Substitutions in a nanobody designed against a Thermodesulfobacteriota HPt domain

The starting design was a nanobody (VHH) modelled against the helical face of an HPt domain-containing protein from Thermodesulfobacteriota. Structures and changes in binding were all predicted computationally, and none was measured at the bench.

Target: MVKWQREKLLQELEPEELNELLEIFYLSSKQLTEEIEKALSSGEIDTVREKAHSLKGACATIFLEEAHVLAFNLEKAVSLAEAQNLFKKLKKELKAFWQMLEKRSKDNDK

Starting nanobody: QVQLVESGGGLVQAGGSLRLSCAASGRTFSSQAMGWFRQAPGKERDIVAAISSNSRFIYYADSVKGRFTISRDNAKNTVYLQMNSLKPEDTAVYYCNAGSIGGGRGSSSDSWGQGTQVTVSS

Structure prediction before any mutation:
Amino acid sequence: MVKWQREKLLQELEPEELNELLEIFYLSSKQLTEEIEKALSSGEIDTVREKAHSLKGACATIFLEEAHVLAFNLEKAVSLAEAQNLFKKLKKELKAFWQMLEKRSKDNDK
Amino acid sequence: QVQLVESGGGLVQAGGSLRLSCAASGRTFSSQAMGWFRQAPGKERDIVAAISSNSRFIYYADSVKGRFTISRDNAKNTVYLQMNSLKPEDTAVYYCNAGSIGGGRGSSSDSWGQGTQVTVSS
């Protein structure tokens, strides 16, 4: 469902290193998403673009393709309405990825 | 179970510096990503910085980038947060914890220490 090029990361990283990178991504992407949501509620489009830029970089680092494209488009949004629509799609993609990570982590603990 | 003890907080003037320490005991510290978090009154706990076990991956929240430095000493099972150019908005209780997806690696194992208070006066 979520398009994620995990195998590209494993070409460069040991599985334990990948797990730690994903833990950092999980924490950072959740906070960036909350900051974007608050900025949208306040109409602060410049802040939205700044946080989208940071989230774009994070998604690119882990090869999370669809979220990367959505974050790129959000950074370039020209209106608040466009930004709100793009953020809704981005948040849906990230939530699906976070749920996949949560399930993976829970299964590994067993 | 990992026990985490934060220290090094205090009252400091704006523009000042503090160094926080997080001493970990119990499980193998050297194999875990660690993070610093902060919580101001009436606000949620936010990530400040995170560092992987071998220090290869480091993250800073935008609000502290360029001012704060996370580091670790695996031989001492300790994580540090060097805080420079402090601002009143940095006022919060600071906590360290292991990086974990979904809160804890067990079902309800979010285990937080008491934290260390940082107060920055203008």
């Amino acid at each position: 469902m979520v398009k994620w090029q995990r195998e590209k990361l494993l070409q460069e990283l040991e599985p334990e290193e990948l797990n730690e990178l994903l833990e950092i991504f999980y924490l950072s992407s959740k906070q960036l998403t909350e900051e974007i949501e608050k900025a949208l509620s306040s109409g602060e489009i410049d802040t939205v673009r700044e946080k989208a830029h940071s989230l774009k970089g994070a998604c690119a680092t882990i090869f999370l393709e669809e979220a990367h494209v959505l974050a790129f488009n959000l950074e370039k949004a020209v209106s608040l309405a466009e930004a709100q629509n793009l953020f809704k799609k981005l948040k849906k993609e990230l939530k699906a990825f976070w749920q996949m990570l949560e399930k993976r982590s829970k299964d590994n603990d067993k | 179970q990992v026990q985490l003890v934060e220290s090094g907080g205090g009252l400091v003037q704006a523009g000042g510096s503090l160094r926080l320490s997080c001493a970990a005991s119990g499980r193998t510290f050297s194999s875990q990503a660690m993070g610093w978090f902060r919580q101001a009154p009436g606000k949620e706990r936010d990530i400040v910085a995170a560092i992987s076990s071998n220090s290869r991956f480091i993250y800073y929240a935008d609000s502290v980038k360029g001012r704060f430095t996370i580091s670790r000493d695996n031989a001492k099972n300790t994580v540090y947060l060097q805080m420079n150019s402090l601002k009143p908005e940095d006022t919060a209780v600071y906590y360290c914890n292991a990086g974990s997806i979904g809160g804890g690696r067990g079902s309800s194992s979010d285990s937080w220490g008491q934290g260390t208070q940082v107060t920055v006066s203008s």

Residues are numbered sequentially along each chain, not by an antibody scheme. The nanobody lay mainly along the target helix that carries Glu17, Glu20, Glu23, Ile24 and Leu27. In CDR2, Ser53 hydrogen-bonded to target Glu20, while Asn54 and Arg56 engaged target Glu17. Phe57 covered target Leu13 and Leu21, and Tyr59 lay against target Ile24 and Ser28. Ala33 of CDR1 rested on target Glu20, and Ile101 of CDR3 nestled among target Leu22, Glu23, Tyr26, Leu101, Glu102 and Ser105. Framework residues Phe37, Asp46 and Ile47 met the target around Leu27 and Gln31.

Each mutant was made from the best design so far, called the parent, and compared with it.

1. In the G99Y/R105H mutant, predicted recognition of the target was far poorer. In CDR3, Tyr99 pressed against target Glu23 and Leu27, which glycine had only brushed, and His105 grazed target Glu34, where arginine had held no steady contact. Framework Phe37 and Asp46 lost their packing on target Leu27 and Gln31. The bulky ring may have pried the framework away, although the two substitutions were not separated.

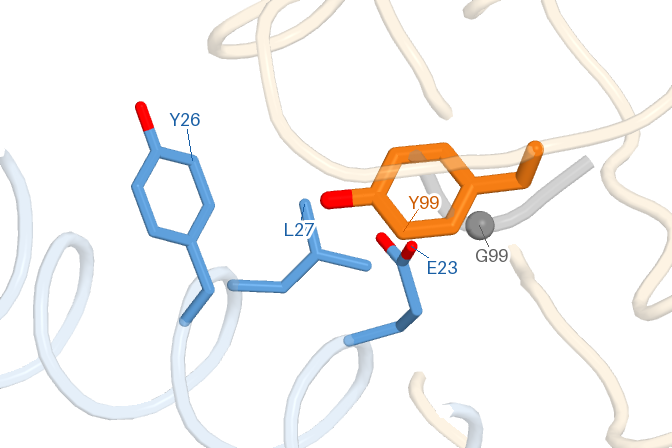
G99Y beside target Glu23, Tyr26 and Leu27, with the old side chain in gray, the new one in orange and target residues in blue. Dashes in these pictures mark polar contacts in a single prediction; only those that persist from model to model count as bonds in the text.

2. Binding-wise, the N54D mutant was predicted to be impaired. Asn54 had hydrogen-bonded to target Glu17. Aspartate, similar in size but lacking the amide donor, lost that bond and put a negative charge near target Glu17 and Glu20, which probably repelled it.

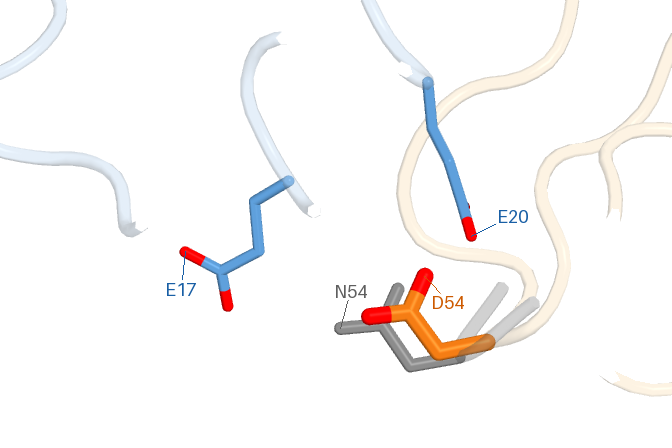
N54D with target Glu17 and Glu20.

3. Grafting Q32K/S52T onto the parent improved its modelled grip on the target, and this mutant became the new parent. Lys32 in CDR1 only skimmed target Glu20, as glutamine had, and Thr52 in CDR2 packed against it as serine had. Farther off, nanobody Arg105 gained a salt bridge to target Glu34. Added positive charge might suit this acidic surface, but the local contacts did not explain the gain or single out either substitution.

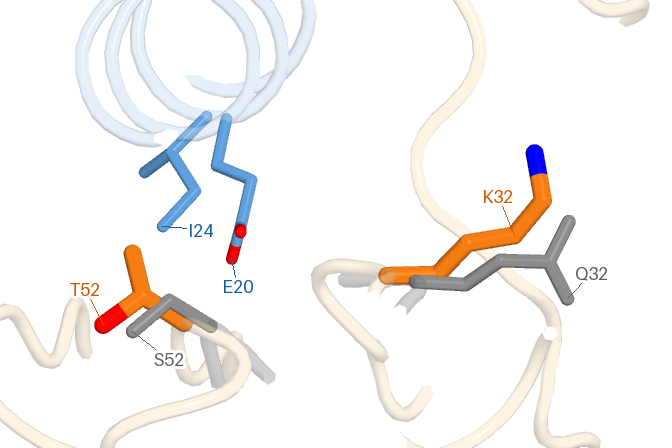
S52T and Q32K with target Glu20 and Ile24.

4. With S53K/N54K, recognition of the target was predicted to be much poorer. Ser53 and Asn54 had hydrogen-bonded to target Glu20 and Glu17, but the mutant could not be placed reliably, so its contacts were unknown. Despite their complementary charge, the long lysines may not have fitted where short polar residues had sat close to the helix.

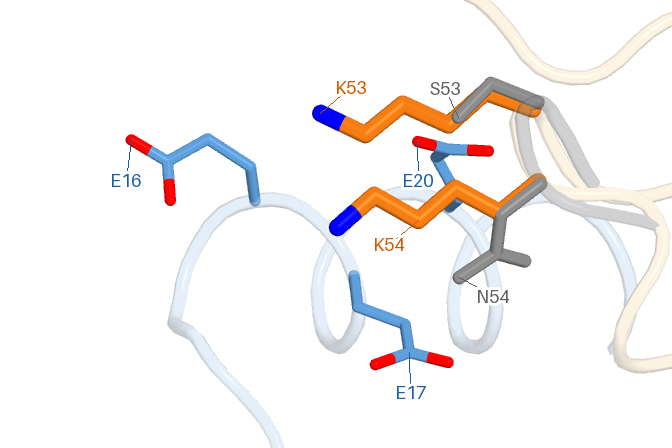
S53K/N54K laid onto the parent's pose, with target Glu16, Glu17 and Glu20.

5. Predicted binding of the A33G mutant was severely impaired. Ala33 had packed against target Glu20 and Ile24, whereas glycine scarcely reached Glu20. Nanobody Phe57, Ile101 and Arg105 also lost contacts with target Glu17, Glu102 and Glu34, respectively. The methyl group seemed to fill a small space that helped seat the whole interface.

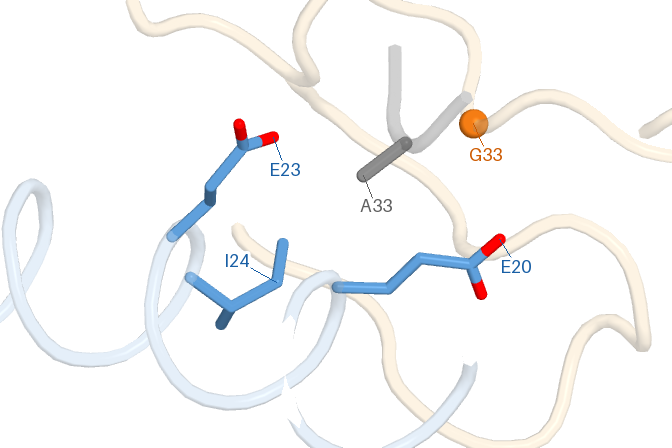
A33G with target Glu20, Glu23 and Ile24.

6. Introducing R56N greatly loosened the parent's computed grip. Arg56 had formed a salt bridge with target Glu17, while the shorter, neutral asparagine made no lasting contact. Neighbouring Phe57 also stopped packing on that glutamate. The cost could have come from lost charge, lost reach or both.

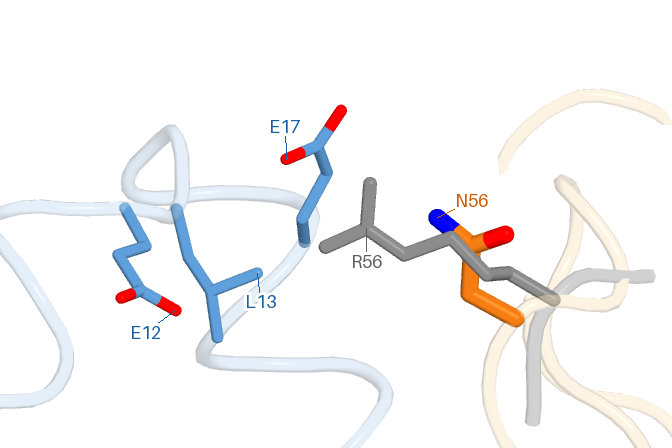
R56N with target Glu12, Leu13 and Glu17.

7. In the S53D mutant, predicted recognition was essentially intact, and the parent was retained. Asp53 gave up serine's side-chain hydrogen bond to target Glu20 and brought like charges together, but the backbone hydrogen bond survived. That bond, perhaps helped by a new salt bridge from nanobody Lys32 to target Glu23, may have been enough.

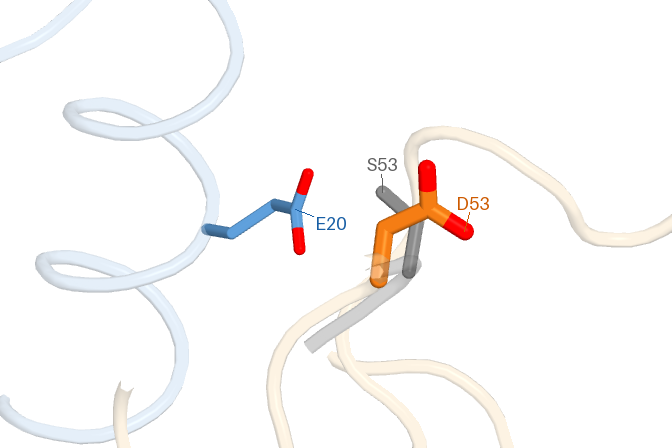
S53D with target Glu20.

8. For Y59L, modelled binding was badly impaired. Tyr59 had spanned target Ile24 and Ser28, and leucine reached only Ile24. Hydrophobicity alone appeared insufficient at this CDR2 position, where the long, flat ring could cover successive turns of the helix.

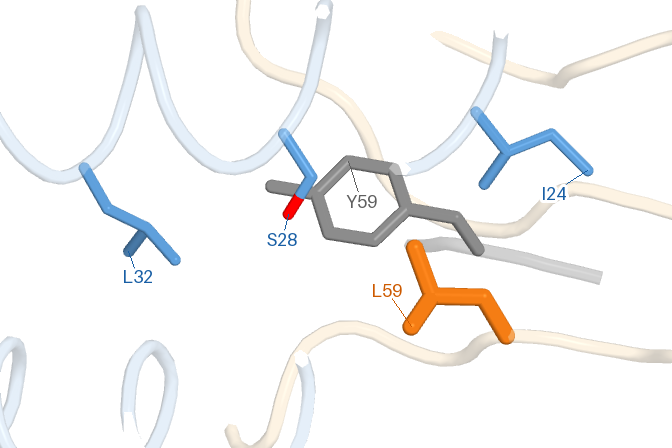
Y59L with target Ile24, Ser28 and Leu32.

9. Adding S31R left the predicted grip about the same, and it was not carried forward. Ser31 in CDR1 had just brushed target Glu20. Arginine brushed target Glu16 as well but formed no salt bridge, suggesting that mere proximity to acidic residues was worth little.

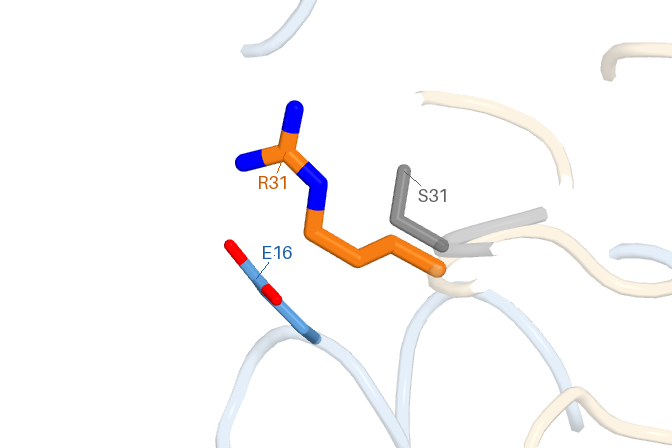
S31R with target Glu16.

10. In the G99L mutant, predicted recognition was better, and it became the parent. Where glycine had only grazed target Glu23 and Leu27, leucine packed against both and against target Ile24. It probably filled a largely hydrophobic gap, and it did so without the loss of framework contacts seen in the Tyr99 double mutant.

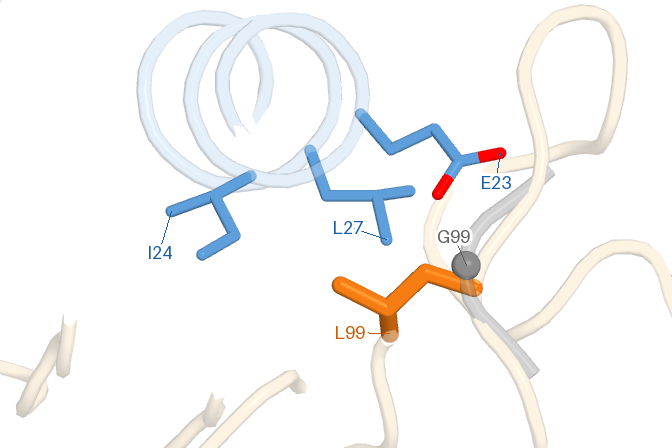
G99L with target Glu23, Ile24 and Leu27.

11. Binding-wise, the R56M mutant was computed to be about unchanged, so Arg56 stayed. Methionine replaced arginine's packing and salt bridge at target Glu17 with light contacts to target Leu13 and Glu17. The charge was therefore dispensable in this parent. Set beside R56N, this suggested that a long side chain mattered more, although the two mutants had different parents.

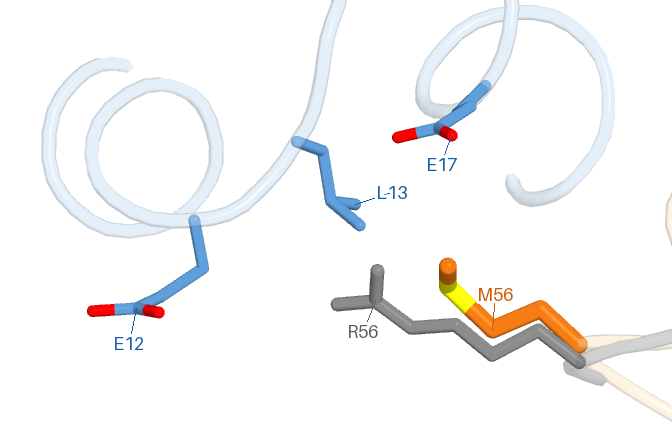
R56M with target Glu12, Leu13 and Glu17.

12. Grafting on S31G/L99R sharply loosened the predicted grip. Gly31 skimmed target Glu20 just as serine had, but Arg99 only grazed target Glu23 and Leu27 and lost leucine's contact with Ile24. Despite some new contacts elsewhere, CDR3 also lost the backbone hydrogen bond from Gly102 to target Tyr26 and the salt bridge from Arg105 to target Glu34. A long, charged residue in the hydrophobic gap was the likelier cause, though it was not tested alone.

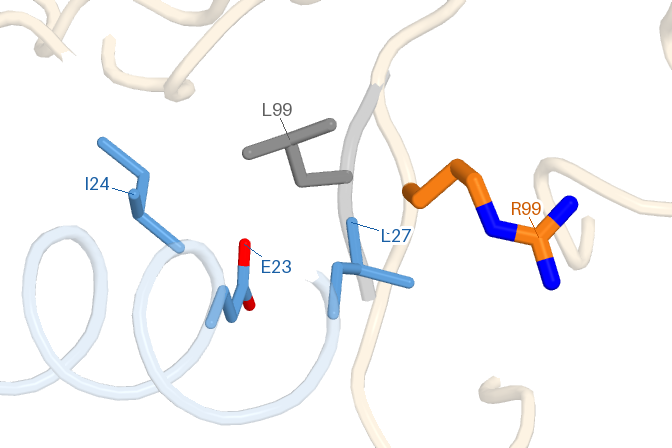
L99R with target Glu23, Ile24 and Leu27.

13. With G102N, predicted recognition remained about intact, and the parent was kept. Nanobody Gly102 had made a backbone hydrogen bond to target Tyr26, whereas asparagine packed against target Glu102 instead. The salt bridge from Arg105 to target Glu34 also disappeared. This part of CDR3 seemed able to trade contacts at little cost.

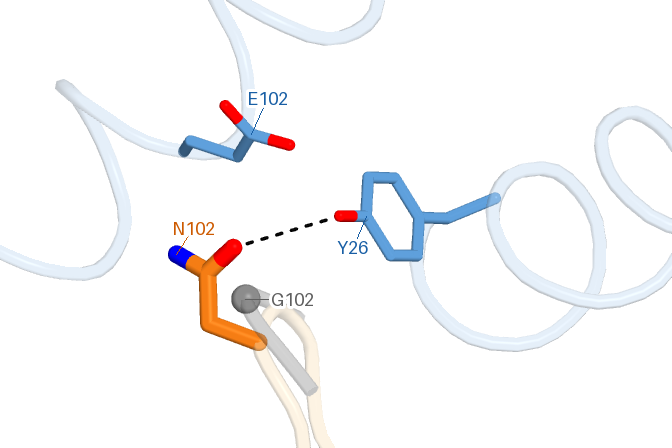
G102N with target Tyr26 and Glu102.

14. Modelled binding of the T52S/F57H mutant was much the same as the parent's, and neither substitution was kept. Ser52 packed on target Glu20 as threonine had. His57 lost phenylalanine's contact with target Leu13 but still lay against target Glu17 and Leu21, and added a hydrogen bond to Glu17. That bond, or a new one from nanobody Arg105 to target Gln31, may have offset the lost packing.

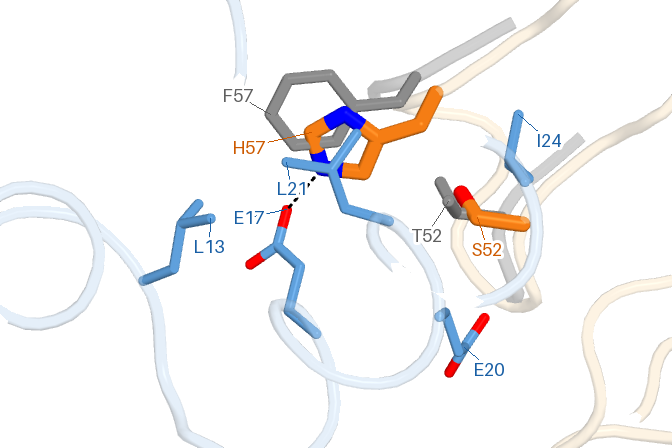
F57H and T52S with target Leu13, Glu17, Glu20, Leu21 and Ile24.

15. Adding S31F/S100G made no real difference to the predicted grip, and the parent stood. Phe31 only brushed target Glu20, and Gly100 in CDR3 only brushed target Glu23, Tyr26 and Leu27, each like the serine it replaced. Neither side chain appeared to bear much of the interface.

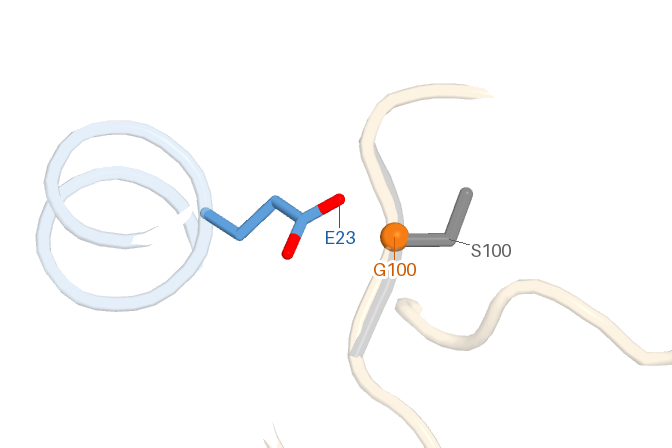
S100G with target Glu23.

16. In the K32D mutant, computed recognition was roughly intact, and Lys32 was retained. Both residues made only glancing contact with target Glu20. Tolerance of a full charge reversal argued that this parent did not rely on attraction between Lys32 and the acidic helix.

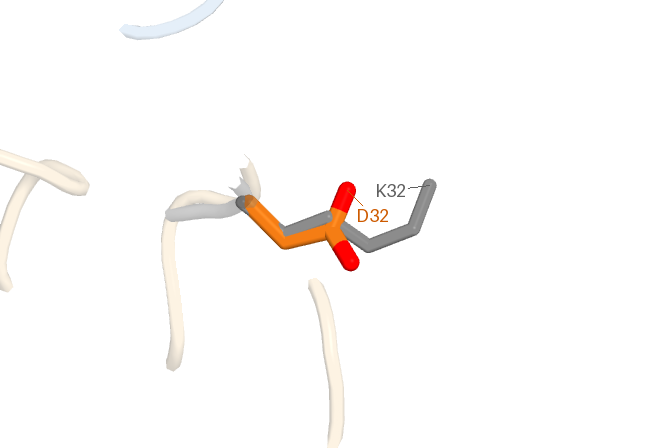
K32D, with no target residue near enough to be drawn.

17. For T52S alone, predicted binding was about unchanged, so Thr52 remained. Serine and threonine both packed against target Glu20, and the extra methyl group seemed unimportant. With the K32D result, this left the earlier gain from Q32K/S52T unassigned, as neither residue was individually needed once Leu99 was present.

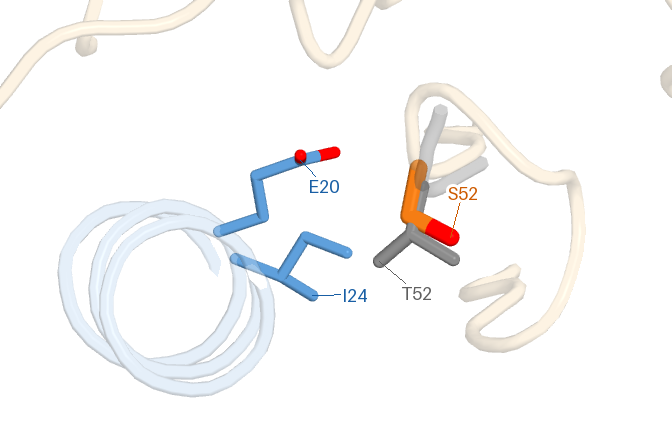
T52S with target Glu20 and Ile24.

18. Introducing A33P loosened the modelled grip. Proline kept alanine's packing on target Glu20 and added target Glu23, but nanobody Ile101 lost its contact with target Leu22. The larger, rigid ring may have shifted how the loops sat. Since glycine had also fared poorly, the site appeared closely matched to alanine.

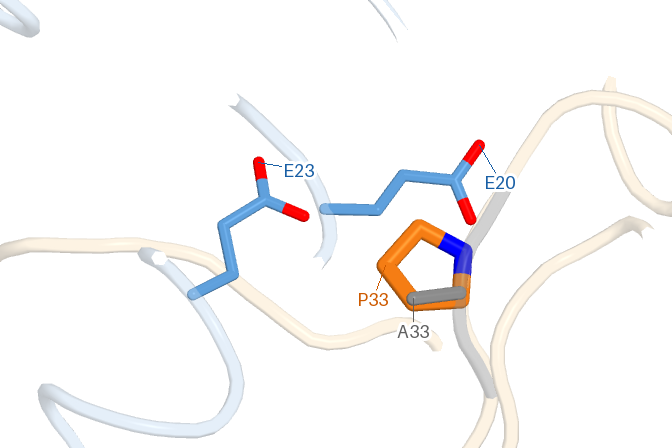
A33P with target Glu20 and Glu23.

19. In the R105T mutant, predicted recognition was about intact, and the parent was kept. Arg105 had packed against target Glu34 and formed a salt bridge with it, but had also lain near the like-charged target Lys38. Threonine made no steady contact, so attraction and repulsion may have roughly cancelled in the parent.

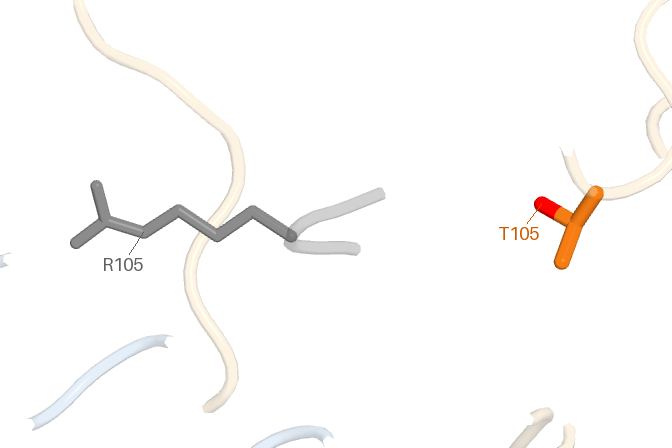
R105T, with the parent laid onto the mutant's pose and no target residue near enough to be drawn.

The best design overall was mutant 10, which carried Q32K/S52T/G99L. It had a confidently modelled interface and was predicted to bind far better than the starting nanobody.

Final nanobody: QVQLVESGGGLVQAGGSLRLSCAASGRTFSSKAMGWFRQAPGKERDIVAAITSNSRFIYYADSVKGRFTISRDNAKNTVYLQMNSLKPEDTAVYYCNALSIGGGRGSSSDSWGQGTQVTVSS

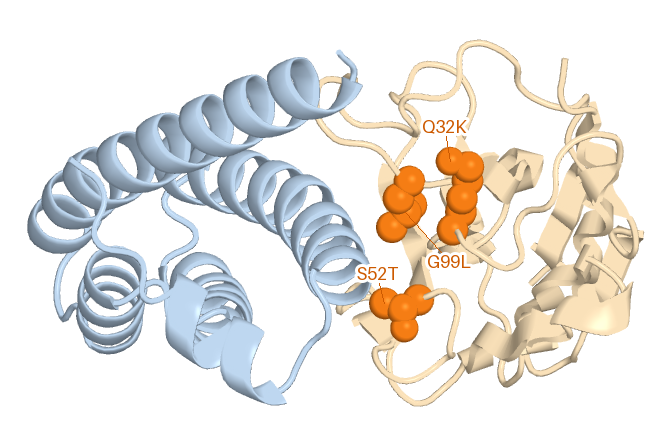
The final complex, with the target in pale blue, the nanobody in pale orange and the side chains that differ from the start as orange spheres.

Overall, the predictions favored a close fit along the target helix from Glu17 to Gln31. The clearest gain came from a medium-sized aliphatic residue, leucine, at nanobody position 99, against target Glu23, Ile24 and Leu27. They also favored alanine at 33 against target Glu20, and tyrosine's long ring at 59 across target Ile24 and Ser28. Near target Glu17, they favored a neutral hydrogen-bond donor at nanobody position 54 and a long side chain, arginine or methionine, at 56, while either phenylalanine or histidine served at 57. Nanobody Ile101 and the framework contacts of Phe37, Asp46 and Ile47 persisted in the final design but were never varied. Nanobody positions 31, 32, 52, 100, 102 and 105 each tolerated change, as did 53 when its backbone bond to target Glu20 survived.

The predictions disfavored glycine or proline at nanobody position 33, aspartate at 54, asparagine at 56 and leucine at 59. Tyrosine or arginine at 99 and lysines at 53 and 54 also looked best avoided, though these were seen only in double mutants. Acidic as this face of the target was, the predictions favored side chains of the right size and shape more consistently than added positive charge.